Q: An arginine on one of the target's strands lies beneath the binder's first helix. What are these proteins?

A: The target is a bacterial DUF5348 domain-containing protein, and its partner is a 90-residue minibinder. Every structure here is computed, and every verdict on binding is a prediction from a modelled interface.

Q: Then we begin with this target: MKQGSLFYDPSSERMDIRFGLESYYGGLHCGTGMDVLINGKWVPTRIELGEDWYLVGIKTDNISGLVVRL

And this binder: MSQQEFWQRLNALVDQLGGPRPPPKPPDPNSPGYKLYRNGYYYGPDGKARPIDYNRPPKPRPPAPEEERRRILQRIEELIEQYQREQAAA

In silico complex, binder last:
Amino acid sequence: MKQGSLFYDPSSERMDIRFGLESYYGGLHCGTGMDVLINGKWVPTRIELGEDWYLVGIKTDNISGLVVRL
Amino acid sequence: MSQQEFWQRLNALVDQLGGPRPPPKPPDPNSPGYKLYRNGYYYGPDGKARPIDYNRPPKPRPPAPEEERRRILQRIEELIEQYQREQAAA
């Protein structure tokens, strides 16, 4: 698994994952599965687009900056 | 600062640099969302399927001016160094 951080790319209107300063996943699509790090634990989830992008089953106001692995 | 705060600040600074990014990859055909995507739907925050709004215009992403880019890159380096010092001290 490769670990990175979620961010929003306004040019594509998609969330993406940053693995390094110049290293990206490449724009996330609905239904992409990942583990998200919540309170020190990896939680299985997937990303979807509602009013805004969200992680299914994850209660948070903002998914940007969360650490994920896939 | 927290790891999430660090990444939020780093990502915001990189976003200020602007410029084009590669187009998004196609959805993984084996993902749970691929079938929904093919049918023009997505899962909302409540877990229910909602139609995709294809009328949303793409947002422009012009690059920042050269002098501003230099200042942003310096701030990125300072942020990374600060976070690394905090991690080493913890």
């Amino acid at each position: 698994m490769k670990q990175g951080s979620l961010f929003y790319d306004p040019s594509s209107e998609r969330m993406d994952i940053r693995f390094g300063l110049e290293s990206y996943y490449g724009g996330l699509h609905c239904g992409t599965g990942m583990d998200v790090l919540i309170n020190g634990k990896w939680v299985p989830t997937r990303i979807e687009l509602g009013e805004d992008w969200y992680l299914v089953g994850i209660k948070t106001d903002n998914i940007s900056g969360l650490v994920v692995r896939l | 600062m927290s790891q999430q705060e660090f990444w939020q600040r780093l990502n915001a600074l990189v976003d200020q640099l602007g410029g084009p990014r590669p187009p998004p990859k196609p959805p993984d055909p084996n993902s749970p969302g691929y079938k929904l995507y093919r049918n023009g739907y997505y899962y909302g925050p409540d877990g229910k399927a909602r139609p995709i709004d294809y009328n949303r215009p793409p947002k422009p992403r012009p690059p920042a001016p050269e002098e501003e880019r230099r200042r942003i890159l310096q701030r990125i380096e300072e942020l990374i160094e600060q976070y690394q010092r905090e991690q080493a001290a913890a």

What does changing the binder's Tyr37 to Phe do?

A: The modelled interaction is essentially unchanged, so the starting design remains the working design. This loop tyrosine only grazes target His29. Phenylalanine rests against it more fully, without benefit.

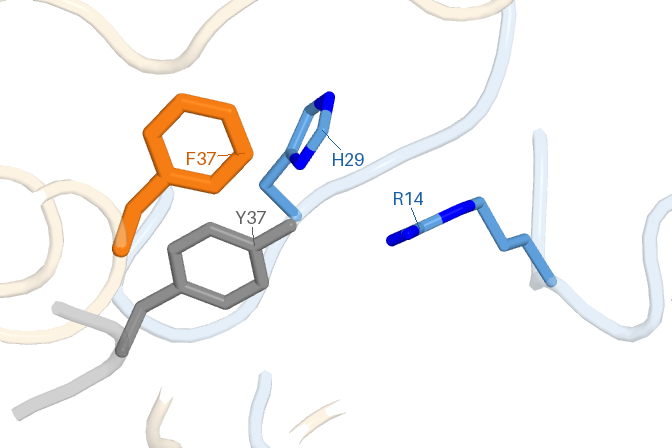
Tyr37 to Phe near target Arg14 and His29, with old side chains gray, new ones orange and target residues blue. These views use one predicted model apiece and draw its polar contacts as dashes; the text counts only contacts that most of the models share.

Q: Lys25 to Thr, Pro27 to Thr and Pro45 to Met?

A: The calculation disfavors this mutant, which has no reliable placement. In the working design's loops, Lys25 hydrogen-bonds to target Tyr25, Gly26 and His29, while Pro27 meets target His29 and Pro45 target Tyr54. Losing rigid prolines may loosen these loops.

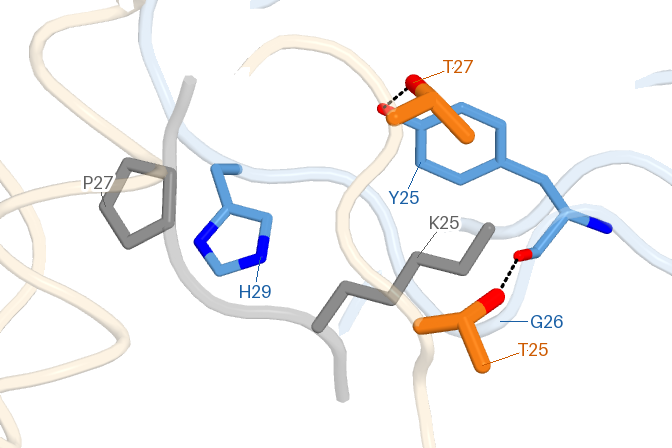
Lys25 to Thr and Pro27 to Thr beside target Tyr25, Gly26 and His29.

Q: Val14 to Thr with Arg56 to Glu?

A: Predicted binding holds level, and neither is kept. On the first helix, threonine retains valine's contact with target Arg18 and adds Leu21. Loop position 56 loses its salt bridge to target Glu13, which may therefore be dispensable.

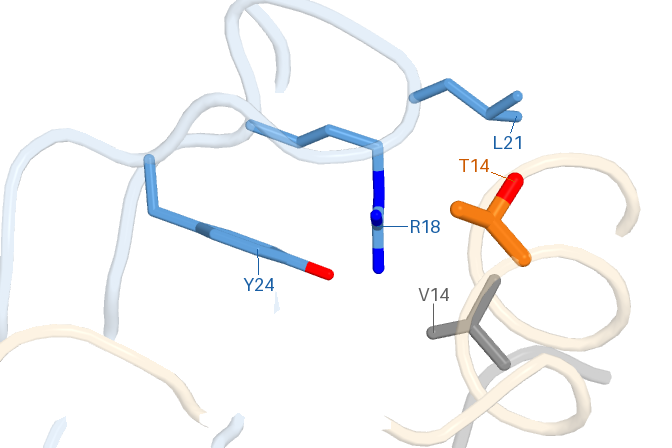
Val14 to Thr near target Arg18, Leu21 and Tyr24.

Q: And Val14 to Ala?

A: The modelled interaction gets stronger, making this the working design. Valine leans on target Arg18, whereas alanine just brushes Arg18 and Leu21. A smaller side chain may let the helix settle more comfortably.

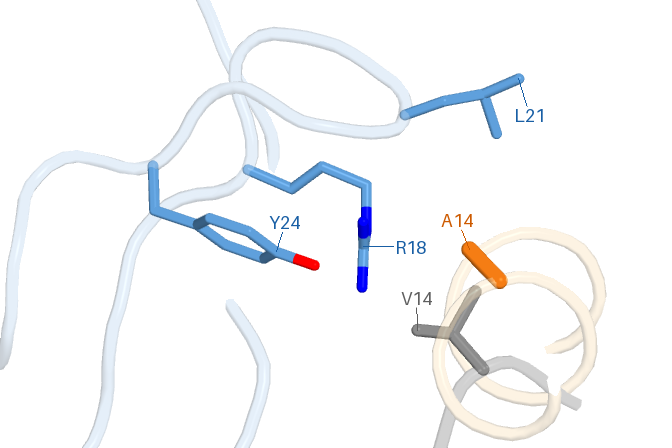
Val14 to Ala near target Arg18, Leu21 and Tyr24.

Q: Gln4 to Arg and Arg21 to Ala?

A: The pair is heavily disfavored, leaving the binder's position uncertain. Gln4, on the first helix, had hydrogen-bonded to the backbone of target Asn62 and Ser64. Loop residue Arg21 had paired with target Asp9 and lain against Phe7 and Tyr24. Alanine can do neither, though either substitution could be responsible.

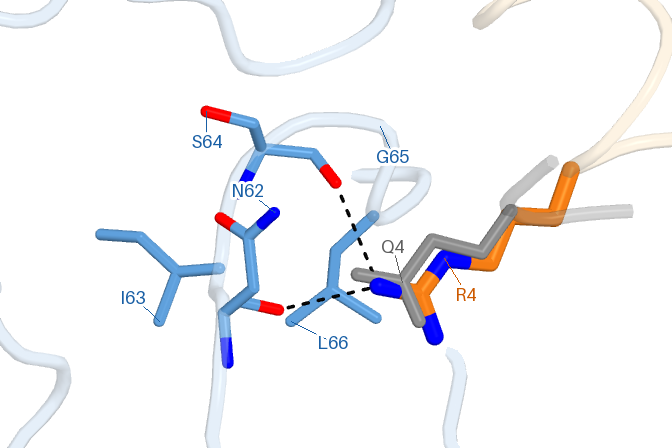
Gln4 to Arg beside target Asn62 through Leu66.

Q: Pro26 to Glu plus Pro27 to Arg?

A: The modelled interaction weakens. Loop residue Pro26 skims target His29 and Pro27 sits against it, but the mutant has no dependable pose. Flexible, charged replacements may cost the loop its shape.

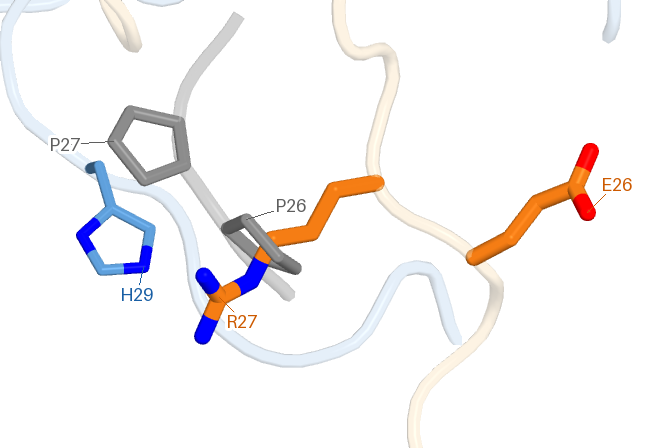
Pro26 to Glu and Pro27 to Arg near target His29, overlaid on the earlier pose.

Q: What about Gln8 to Phe, Asn11 to Gln and Pro27 to Gln?

A: Predicted binding is much weaker, with no trustworthy pose. On the first helix, Gln8 had hydrogen-bonded to target Ser64's backbone, and Asn11 to target Ser5 and Arg18. Phenylalanine's ring cannot make that bond, and glutamine may overreach at position 11. Pro27, against target His29, goes too.

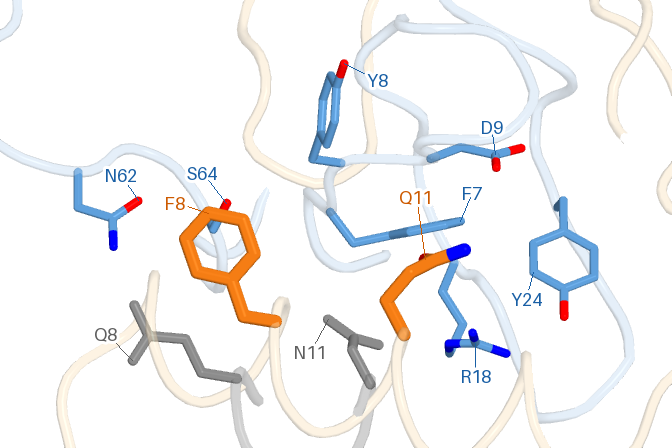
Gln8 to Phe and Asn11 to Gln near target Phe7, Arg18 and Ser64, overlaid on the earlier pose.

Q: Asn11 to Leu with Asp15 to Ile?

A: The calculation strongly disfavors them and cannot place the binder reliably. Leucine resembles asparagine in size but lacks its hydrogen-bonding amide. That seems the likelier loss, since Asp15, a helical turn away, only grazed target Arg18.

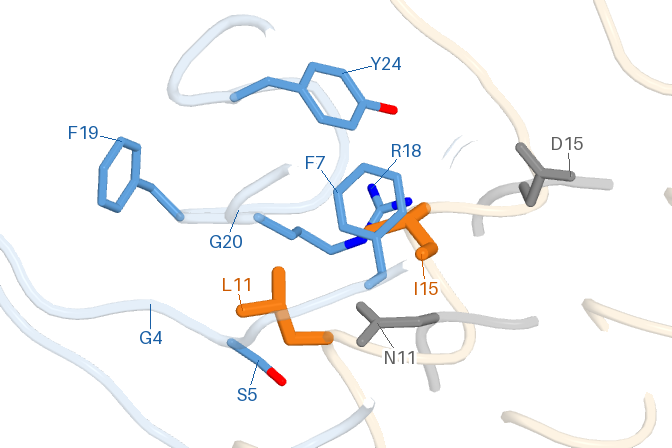
Asn11 to Leu and Asp15 to Ile near target Ser5, Phe7 and Arg18, overlaid on the earlier pose.

Q: Leu73 to Phe?

A: This mutant is favored and becomes the working design. From the second helix, leucine hardly reaches target Leu21, while the larger ring lies against it, plausibly burying more hydrophobic surface. Binder Trp7 also gains contact with target Val67.

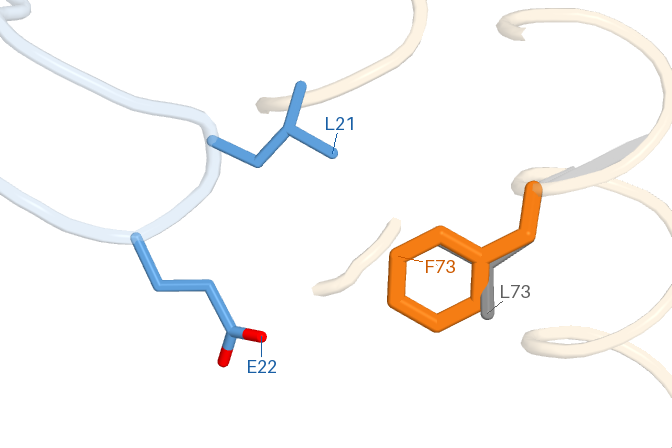
Leu73 to Phe beside target Leu21 and Glu22.

Q: Arg56 to Lys and Pro62 to Lys?

A: The modelled interaction strengthens, and both are carried forward. Neither loop position holds a steady target contact in the working design or the mutant, so contacts do not explain the gain.

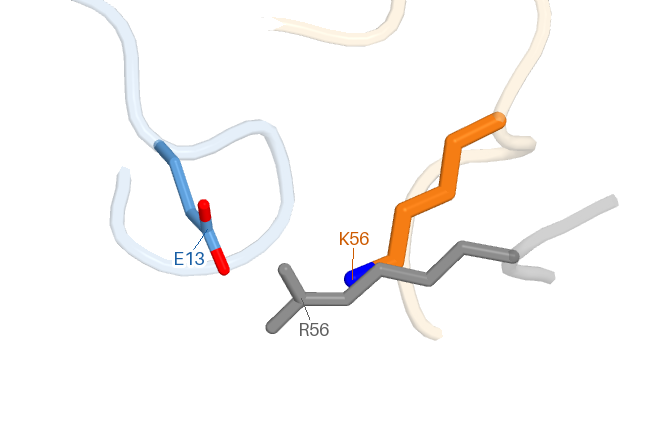
Arg56 to Lys near target Glu13, with the old binder laid onto the new pose.

Q: Pro24 to Thr and Ser31 to Asp?

A: The calculation favors these loop substitutions, so both stay. Threonine keeps proline's contacts with target Arg14 and Gly27, reaches His29, and hydrogen-bonds to Gly27's backbone, something proline cannot donate. Position 31 goes from brushing target Cys30 to resting on Thr32. Either could help.

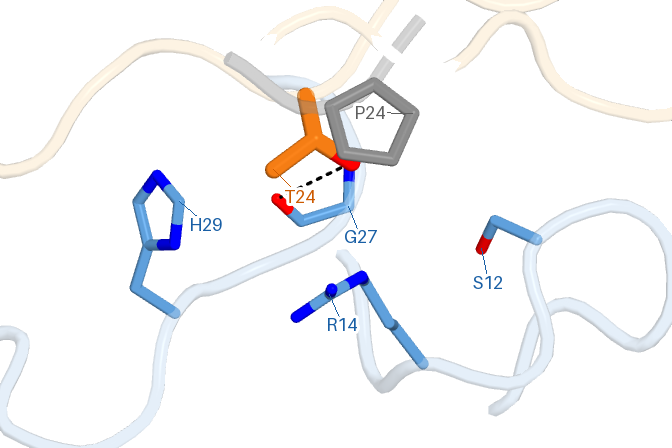
Pro24 to Thr among target Ser12, Arg14, Gly27 and His29.

Q: Ala14 to Ile with Arg61 to Lys?

A: The modelled interaction gets far weaker. Isoleucine adds target Leu21 to alanine's Arg18 contact, but binder Trp7, Asn11 and Leu17 lose contacts, suggesting that bulk displaces the helix. Loop position 61 also lets go of target Ser11, so the blame may be shared.

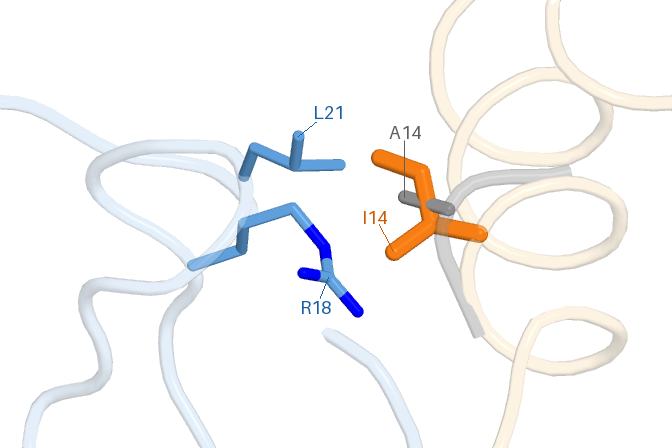
Ala14 to Ile beside target Arg18 and Leu21.

Q: Asn11 to Phe and Ile76 to Thr?

A: This mutant is sharply disfavored and has no convincing pose. An aromatic ring cannot replace Asn11's hydrogen bonds to target Ser5, Leu6 and Arg18. On the second helix, threonine offers target Leu21 less hydrophobic surface than isoleucine did.

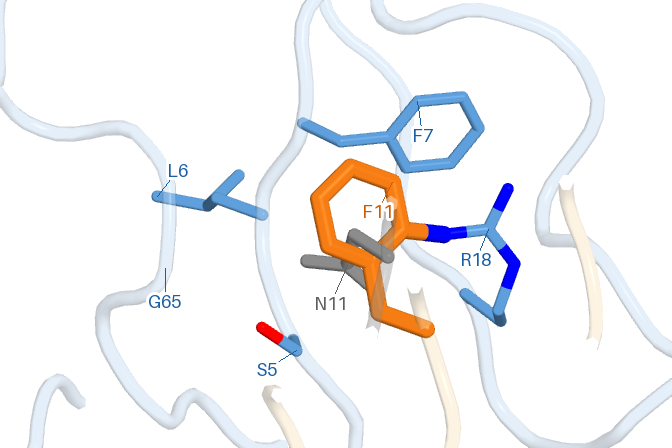
Asn11 to Phe near target Ser5, Leu6, Phe7, Arg18 and Gly65.

Q: Asn11 to Glu, Pro22 to Val and Pro27 to Asn?

A: Predicted binding drops steeply, and the pose is unresolved. Glutamate might pair with target Arg18, but it is longer than asparagine and lacks its donor group. The loop also loses prolines that met target Tyr24, Gly26 and His29.

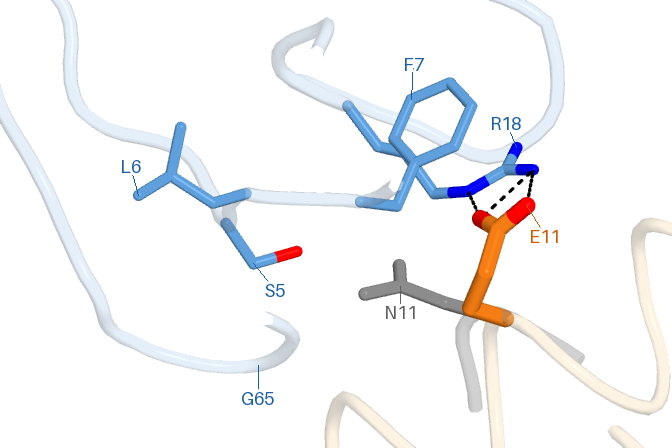
Asn11 to Glu near target Ser5, Leu6, Phe7, Arg18 and Gly65.

Q: Ser2 to Thr, Leu36 to Asn and Tyr37 to Phe?

A: The modelled interaction grows stronger, and all three enter the working design. Loop positions 2 and 36 make no steady target contact either way. Position 37 trades a hydrogen bond to target Cys30's backbone for contact with His29, which binder Lys25 and Pro27 release. Phe37 alone made no difference earlier, so the cause is unclear.

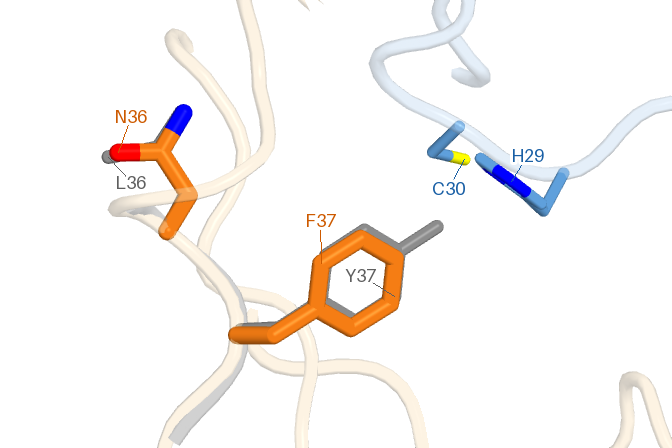
Tyr37 to Phe and Leu36 to Asn near target His29 and Cys30.

Q: Gln8 to Phe, Arg21 to Ser and Arg69 to Lys?

A: The calculation disfavors them by a wide margin. Phe8 still touches target Ser64 but loses the hydrogen bond. Ser21 hydrogen-bonds to target Asp9, without arginine's salt bridge or its contacts with Phe7 and Tyr24. On the second helix, Lys69 drops the salt bridge to target Glu22.

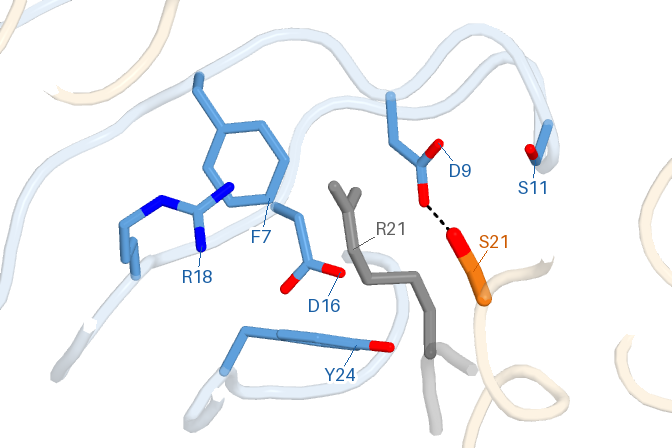
Arg21 to Ser near target Phe7, Asp9, Arg18 and Tyr24.

Q: Which design comes out best?

A: The working design that gained Thr2, Asn36 and Phe37, whose predicted interaction is confidently placed and far stronger than at the start: MTQQEFWQRLNALADQLGGPRPPTKPPDPNDPGYKNFRNGYYYGPDGKARPIDYNKPPKPRKPAPEEERRRIFQRIEELIEQYQREQAAA

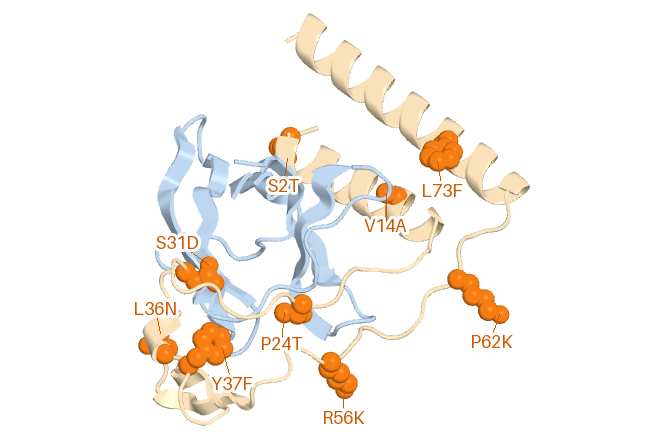
The final complex, with the target pale blue, the binder pale orange and substituted side chains as orange spheres.

Q: What does this target want from a binder?

A: The predictions favor a first helix with Gln4 and Gln8 hydrogen-bonding to the target backbone around Ser64, Trp7 against target Val67, and Asn11's short amide bridging target Ser5, Leu6 and Arg18. Position 14, over target Arg18, does best small. Arg21 supplies charge for target Asp9 and reach for Phe7 and Tyr24, while Thr24 bonds to target Gly27. On the second helix, hydrophobic Phe73 and Ile76 cover target Leu21, and Arg69 pairs with target Glu22.

Avoid bulk at position 14, shortening Arg21, and replacing Asn11 or Pro27. These warnings rest on mutants with several substitutions, whereas Ala14 and Phe73 are each favored on their own.